# Recognition of a STAS-like domain by a minibinder

A tryptophan closes the chain of this target, a STAS-like domain-containing protein from Bacteroidaceae. Its broad indole ring lay beside a hydrophobic helix and an exposed strand, along which a 66-residue minibinder was docked. All structures and binding outcomes described here came from computation, and none was measured by experiment.

Target sequence: MEKRISVANLISTDVRSRSNADKIRDEICNAPKNVTLDFNGVVFISRSFTDELYSIMEHFSNVKVKIINTSDVVRNMMNAVKKGRANKRIRLKEKSEVMEFKDMESLSAFLSHW

Starting binder sequence: MKKLIKILFAKFPDPDDGDKYRVEIDKYQDGDNPTVIIDFYYGDKYIEAEFTKENGKWNLQYLEVQ

Here is the predicted structure of the unmutated complex.
């Protein structure tokens, strides 16, 4: 059985930030063995989203994920991220922390500890 | 990193109302220095910066402005 997912309809035509990949993770975690990610209508994907997409596909290695209808922009980002991942340290997704700050002052105050 | 962030983002004022600086701290199996990713919107542009710590010093690994 195959599940086809329209990325533009699921997320956006402009797929930005790593957290948007969580929507794809939710669709894959209970999916059949074959999933097709249809990128028709997607004009941009960020590096962080693309990196997380590869991490999701690696985590659910029992699911065959096929990617179709990528534009040149999307394909170039995917290829660039894939090359960079060849030497990447193993990330612990469950230990990742995500926070939001409304201005540079509050962001700077948080970063003072780093 | 605070100084580096102020220099890099000086051209971009704070995000519009309803948008925020998003900070993701990624940790790794090797237990070493985390990666910090900061992203936000400024008008129609998306800004994303990734920082890693090498030899006790934070370095910008990636900056996207689109």
């Amino acid at each position: 059985m195959e599940k086809r997912i329209s990325v533009a309809n699921l997320i956006s035509t402009d797929v930005r930030s790593r957290s948007n990949a969580d929507k794809i993770r939710d669709e894959i975690c209970n999916a059949p063995k074959n999933v097709t990610l249809d990128f028709n209508g997607v004009v941009f994907i960020s590096r962080s989203f693309t990196d997380e997409l590869y991490s999701i596909m690696e985590h659910f290695s029992n699911v065959k994920v096929k990617i179709i209808n990528t534009s040149d922009v999307v394909r170039n980002m995917m290829n660039a991220v894939k090359k960079g991942r060849a030497n990447k340290r193993i990330r612990l997704k469950e230990k990742s922390e995500v926070m939001e700050f409304k201005d540079m002052e509050s962001l700077s105050a948080f970063l003072s500890h780093w | 990193m605070k100084k580096l962030i102020k220099i890099l983002f000086a051209k971009f004022p704070d995000p519009d109302d309803g948008d925020k600086y998003r900070v993701e701290i990624d940790k790794y199996q090797d237990g070493d220095n985390p990666t910090v990713i900061i992203d936000f919107y400024y008008g129609d542009k998306y800004i994303e910066a990734e920082f890693t710590k090498e030899n006790g010093k934070w370095n910008l690994q990636y900056l996207e402005v689109q």

The binder consisted of a helix and four strands. Its first strand paired with the target's backbone from Ile90 to Phe101, its helix rested on the target's Met104 and Leu111, and its Ile25 and Trp58 met that terminal Trp114. Each round made substitutions in the binder and compared the variant with the incumbent, the best design up to then.

## Round 1: K2V

With K2V, the binder likely ranked alongside the incumbent, which stayed in place. Lys2, in the binder's helix, had rested against target Ser108. Valine kept that contact and added target Leu111, a natural partner for a nonpolar side chain. However, the pose shifted and binder Met1 lost Leu111, so gains and losses may have cancelled.

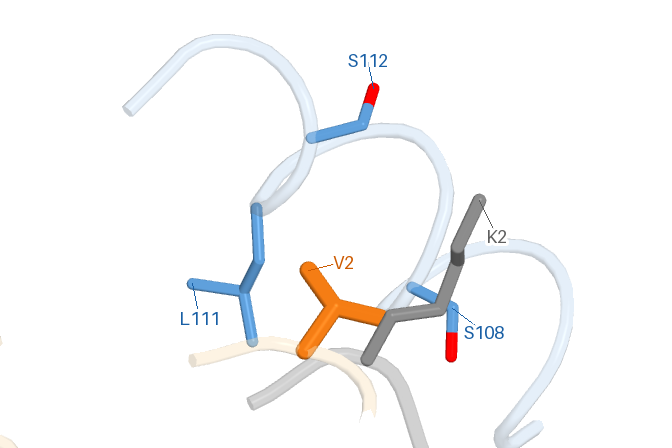
K2V beside target Ser108, Leu111 and Ser112, with the old side chain gray, the new one orange and target residues blue. Dashes in these pictures mark polar contacts in a single prediction; some don't hold up in repeat predictions, and the text doesn't count them.

## Round 2: D30E

Predicted engagement of the target by the D30E variant intensified, and it became the incumbent. Asp30, at the end of the binder's first strand, had formed a salt bridge with target Arg89. The longer glutamate instead lay against Asn87 and Arg89. Its reach may have suited this loop, but the whole pose moved, bringing binder Met1 onto target Trp114, so the benefit need not have been local.

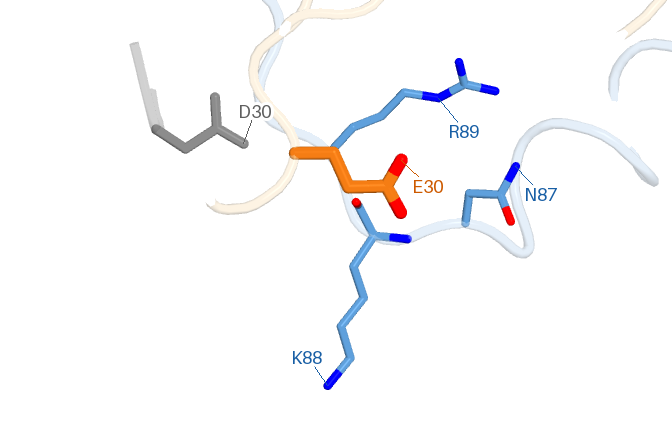
D30E near target Asn87, Lys88 and Arg89, with the old binder laid onto the new pose.

## Round 3: I38F, Y41H and Y62D

In the I38F, Y41H and Y62D variant, computed recognition was better, and all three were carried forward. On the binder's second strand, Ile38 had lacked a stable contact, whereas phenylalanine reached target Leu111 and Trp114. Tyr41 had only grazed target Arg16, but histidine lay against it and formed a hydrogen bond. Position 62, on the fourth strand, had no lasting partner before or after. Aromatic packing and the new bond were both plausible contributors, though neither was isolated.

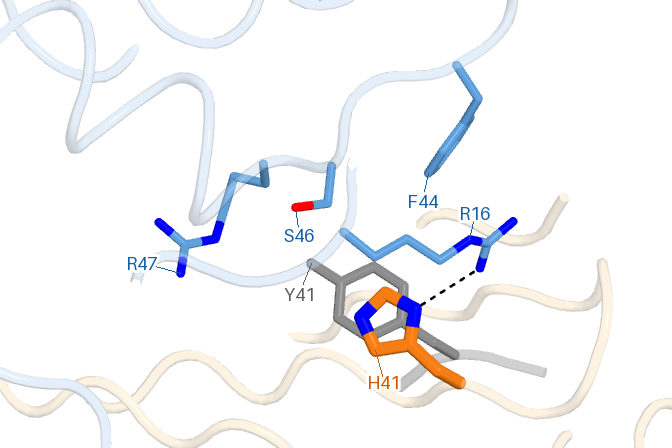
Y41H with target Arg16, Phe44, Ser46 and Arg47.

## Round 4: I5L, R22N and Y46N

With I5L, R22N and Y46N, the binder likely ranked far below the incumbent. Leu5 preserved the helix's contacts with target Ser108 and Leu111. On the first strand, Asn22 only skimmed target Val98, which arginine had covered. On the third, Asn46 kept target Phe44 and bonded to Arg16, but gave up tyrosine's contact with Ser46 and its hydrogen bond to the Arg47 backbone. The smaller side chains may have left too much surface uncovered.

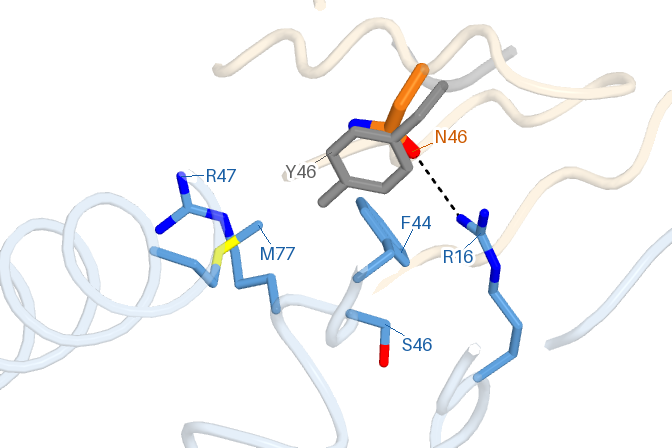
Y46N with target Arg16, Phe44, Ser46, Arg47 and Met77.

## Round 5: L8K, E24L and E48Q

Modelled engagement by the L8K, E24L and E48Q variant waned sharply, and no reliable pose emerged. In the incumbent, helical Leu8 had touched target Met104 and Leu107, first-strand Glu24 had hydrogen-bonded to target Ser48 and the Arg18 backbone, and third-strand Glu48 had leaned on target Arg47. A charge in a hydrophobic patch and a hydrocarbon in a polar one were both possible causes.

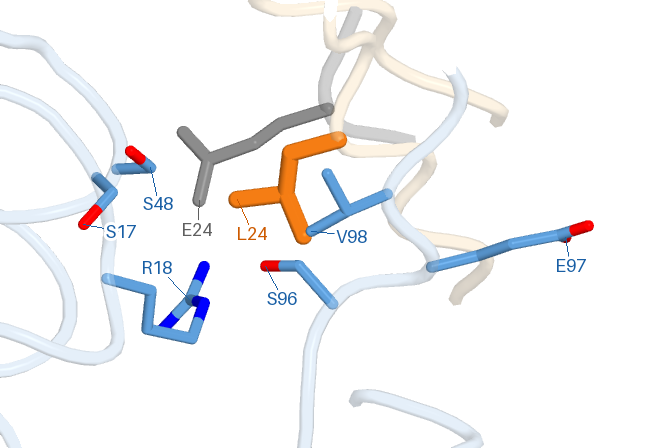
E24L near target Ser17, Arg18, Ser48 and Ser96, with the variant laid onto the earlier design's pose.

## Round 6: F9R

In the F9R variant, predicted recognition was better, making it the incumbent. Phe9, in the binder's helix, had lain against target Met104. Arginine preserved this contact and added a hydrogen bond to target Ser108, although binder Leu8 lost target Leu107. A long aliphatic stem with a polar tip seemed well suited to this border between nonpolar and polar surface.

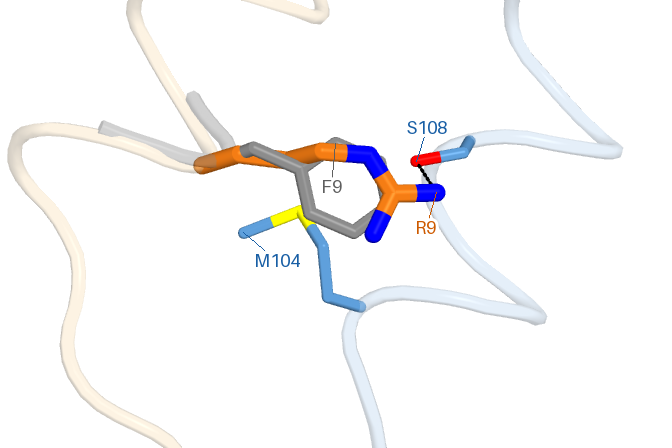
F9R with target Met104 and Ser108.

## Round 7: E30L

With E30L, the binder likely ranked far below the incumbent. Binder Glu30 had by now formed a salt bridge with target Arg89. Leucine touched Lys88 and Arg89 but could neither pair with a charge nor accept a hydrogen bond, and binder Lys27 lost target Leu92. This basic loop apparently called for a polar partner.

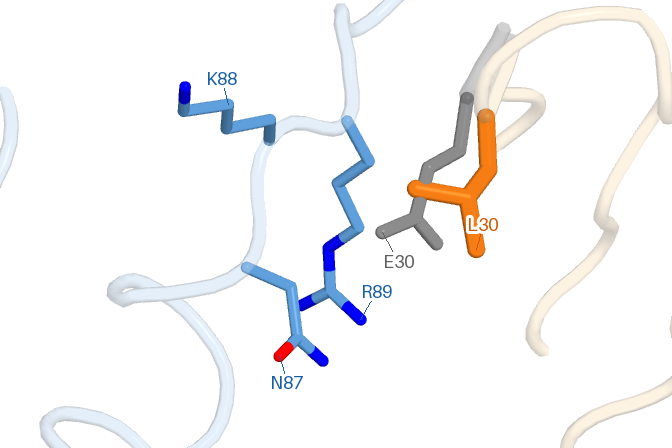
E30L with target Asn87, Lys88 and Arg89.

## Round 8: L8V, D26T and F38I

Computed engagement by the L8V, D26T and F38I variant waned. Val8 still touched target Met104. First-strand Asp26 had made salt bridges with target Arg18 and Arg47 and a hydrogen bond to Ser96, despite the nearby negative charge of Asp51; threonine merely rested on Arg47. Ile38 held target Trp114 but lost Leu111. The polar or the hydrophobic losses could have been responsible, and the incumbent remained.

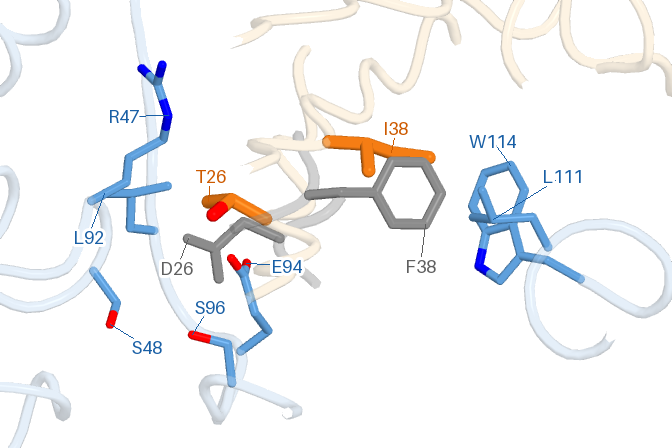
D26T and F38I with target Arg47, Ser96, Leu111 and Trp114.

## Round 9: D44P

In the D44P variant, predicted recognition was intact, and the incumbent was kept. Binder Asp44, in a loop, had hydrogen-bonded to target Arg16 through its backbone, and proline did the same. A main-chain contact can survive a change of side chain, which probably explained the tolerance.

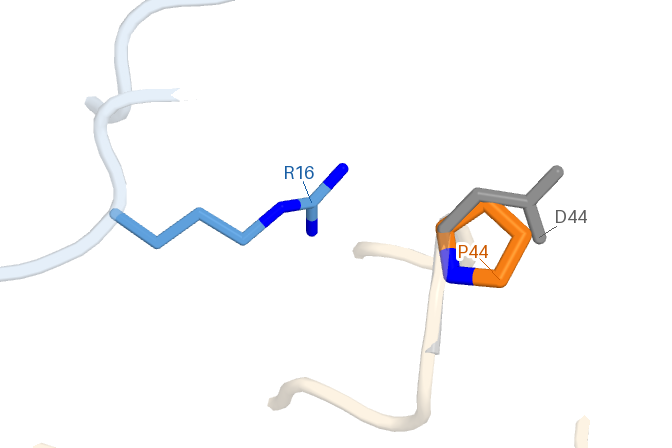
D44P beside target Arg16.

## Round 10: I25M, F38W and H41Q

With I25M, F38W and H41Q, the binder likely ranked far below the incumbent. Met25 preserved the first strand's backbone pairing with target Glu97 but lost Phe110. Trp38 added target Met99 and Phe110 to Leu111 and Trp114, while Gln41 gave up histidine's hydrogen bond to target Arg16. Wider contact from the larger ring did not rescue the combination, and no single cause could be identified.

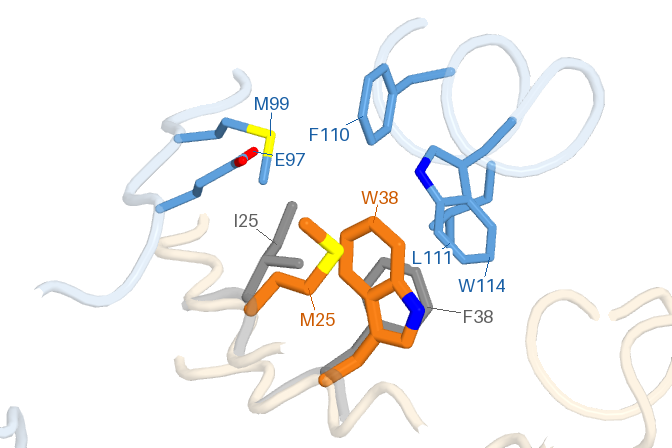
I25M and F38W with target Glu97, Met99, Phe110, Leu111 and Trp114.

## Round 11: I37V

Predicted engagement by the I37V variant waned steeply. Both side chains, on the binder's second strand, touched target Arg47, whose salt bridge passed from binder Asp26 to binder Glu48. The missing methylene may have helped to position the arginine, but the contacts did not account for so large a decline.

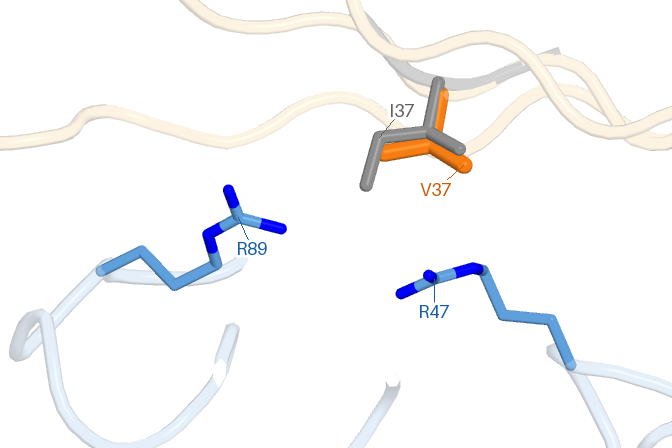
I37V with target Arg47 and Arg89.

## Round 12: E50D

In the E50D variant, modelled recognition was much poorer. Glutamate and aspartate at this third-strand position both formed a salt bridge with target Arg89. Elsewhere, binder Arg9 gained a bridge to target Glu105 and binder Glu24 lost target Ser96. These small changes left the result unexplained.

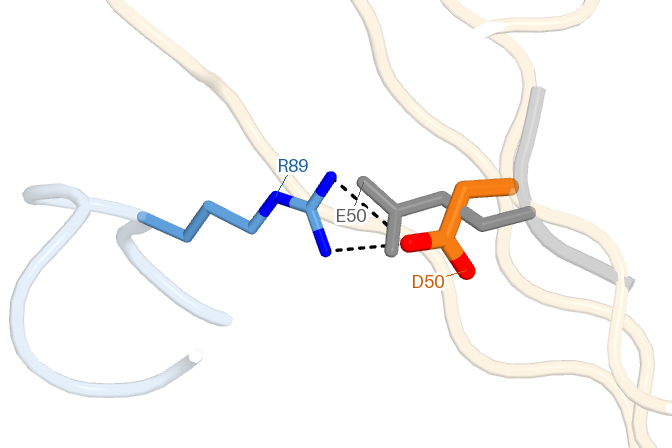
E50D beside target Arg89.

## Round 13: E48S

With E48S, the binder likely ranked alongside the incumbent, which was retained. Binder Glu48 had lain against target Arg47 without a salt bridge, and serine scarcely reached it. The carboxylate had apparently contributed little, despite its proximity to a positive charge.

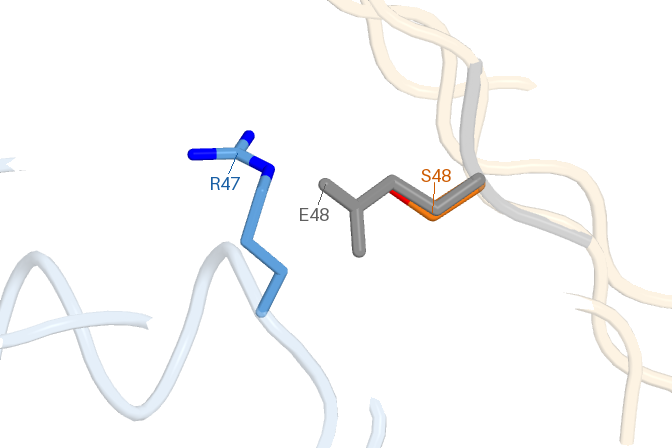
E48S beside target Arg47.

## Round 14: R9S, D26S and E30Q

Computed engagement by the R9S, D26S and E30Q variant persisted essentially unchanged, so the incumbent stayed. Ser9 lost the bond to target Ser108 and only brushed Met104. Ser26 exchanged its salt bridges for a hydrogen bond to target Arg91. Gln30 hydrogen-bonded to target Arg89 and the Asn87 backbone. Neutral polar groups thus seemed able to stand in for charges, which leucine at position 30 had not done, although opposing effects may have been hidden.

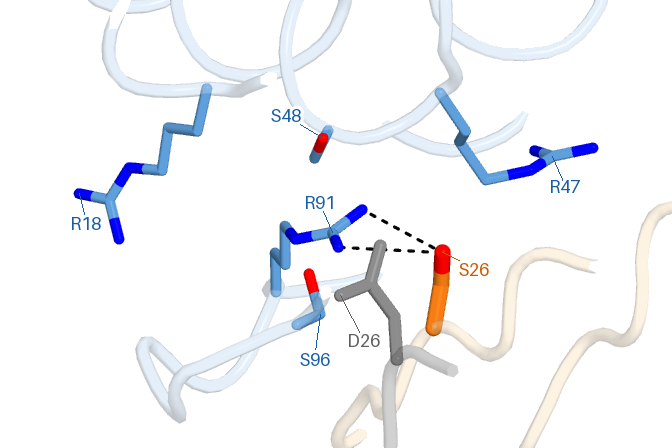
D26S with target Arg18, Arg47, Arg91 and Ser96.

## Round 15: K20T, K27R and E50D

In the K20T, K27R and E50D variant, predicted recognition was far poorer. On the first strand, Thr20 replaced lysine's salt bridge to target Glu100 with a hydrogen bond, while Arg27 preserved the contacts with target Leu92 and Trp114. Asp50 still paired with target Arg89. E50D alone had caused a large decline in this incumbent, so it may have sufficed here too.

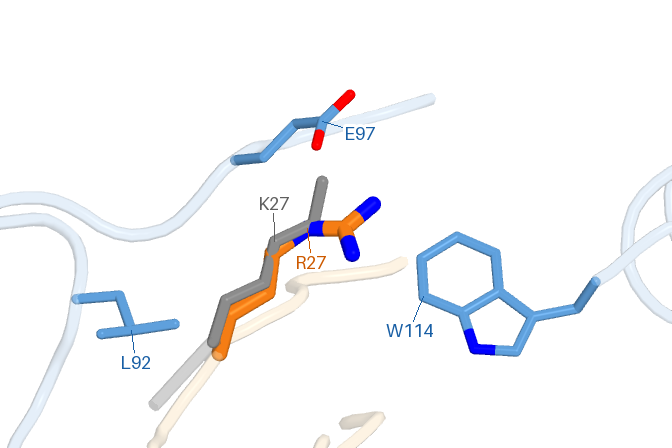
K27R with target Leu92, Glu97 and Trp114.

## Round 16: D14E, E48S and E64I

With D14E, E48S and E64I, the binder likely ranked above the incumbent and replaced it. Asp14, in a loop, and Glu64, on the fourth strand, had both lacked stable partners. Glu14 reached the backbone of target Met104 with a hydrogen bond, and Ile64 made a nonpolar contact with target Met77. Binder Ser48 hydrogen-bonded to target Arg47. Since E48S alone had been neutral, the other two were the likelier contributors, though neither was tested singly.

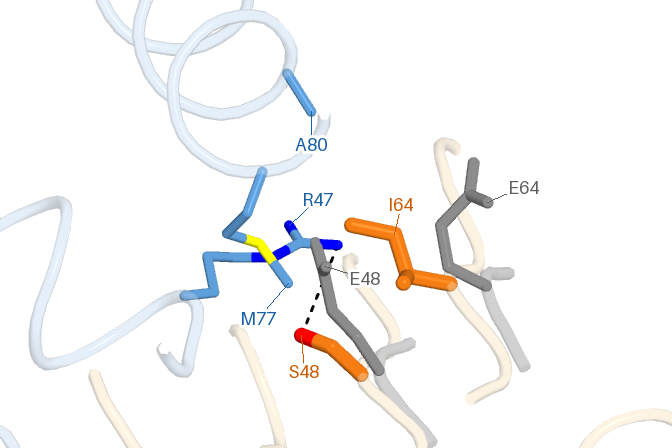
E48S and E64I with target Arg47, Met77 and Ala80.

## Round 17: K20Y, D44P and E50D

Modelled engagement by the K20Y, D44P and E50D variant persisted at about the same level, and none was adopted. Tyr20 hydrogen-bonded to target Glu100 in place of the salt bridge and lost Phe101. Pro44 kept the backbone bond to target Arg16. Asp50 held target Arg89 but lost Arg47, which Glu50 had also reached in this incumbent. The earlier cost of E50D therefore seemed to depend on the surrounding sequence.

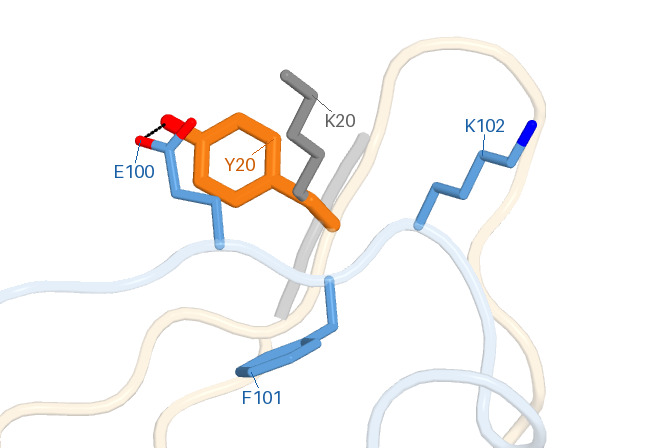
K20Y with target Glu100, Phe101 and Lys102.

## Round 18: K20Y

In the K20Y variant, predicted recognition was intact, leaving the incumbent in place. Tyrosine again traded the salt bridge with target Glu100 for a hydrogen bond and lost Phe101, while target Arg47 exchanged binder Glu50 for binder Asp26 and Asp39. Tyrosine was evidently an adequate replacement for lysine, with no sign that it had offset E50D in the previous round.

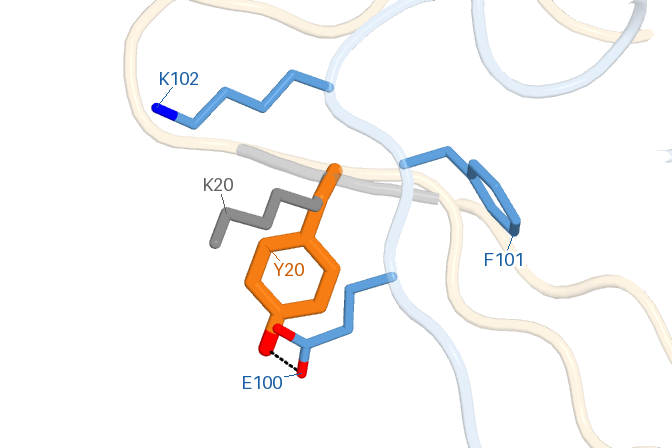
K20Y, as a single substitution, with target Glu100, Phe101 and Lys102.

## The resulting design

The best design came from round 16 and carried F9R, D14E, D30E, I38F, Y41H, E48S, Y62D and E64I. It was predicted to bind far better than the starting design, with a confidently modelled interface.

Final binder sequence: MKKLIKILRAKFPEPDDGDKYRVEIDKYQEGDNPTVIFDFHYGDKYISAEFTKENGKWNLQDLIVQ

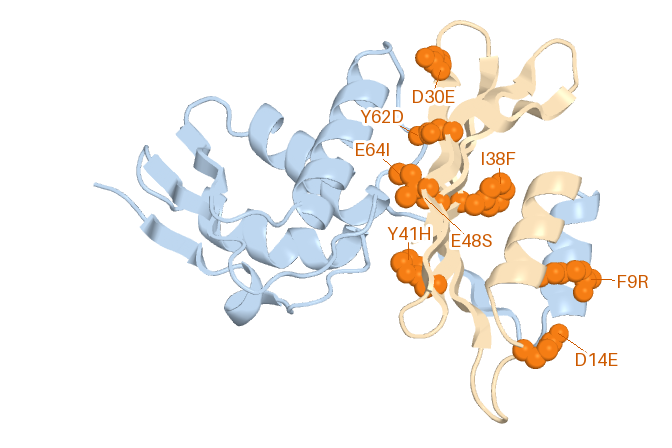
The whole final complex, with the target pale blue, the binder pale orange and side chains that differ from the start as orange spheres.

## What the target wants from a binder

The predictions favored a paired strand flanked by hydrophobic and polar surfaces. Binder residues 21, 23, 25, 27 and 29 supplied backbone hydrogen bonds to target Phe101, Met99, Glu97, Leu92 and Ile90. Alongside them, binder Ile25 and Phe38 met target Trp114, and binder Ile5 and Leu8 covered the target's helix at Leu111 and Met104. Arginine suited position 9 at the rim, and the best design placed a nonpolar Ile64 against target Met77.

Around the target's arginines, the predictions favored polar partners, including binder Glu24 near Arg18, His41 at Arg16 and Glu30 at Arg89. Full charges appeared negotiable at binder positions 20, 26, 30 and 48, where variants with neutral hydrogen-bonding residues held level.

The clearest things to avoid were leucine at binder position 30, valine at 37 and, depending on context, aspartate at 50. Lysine at 8, leucine at 24, asparagine at 22 or 46, and departures from Ile25, Phe38 or His41 were suspect, but occurred only in combinations. Even a single methylene could matter in these predictions while the direct contact looked the same.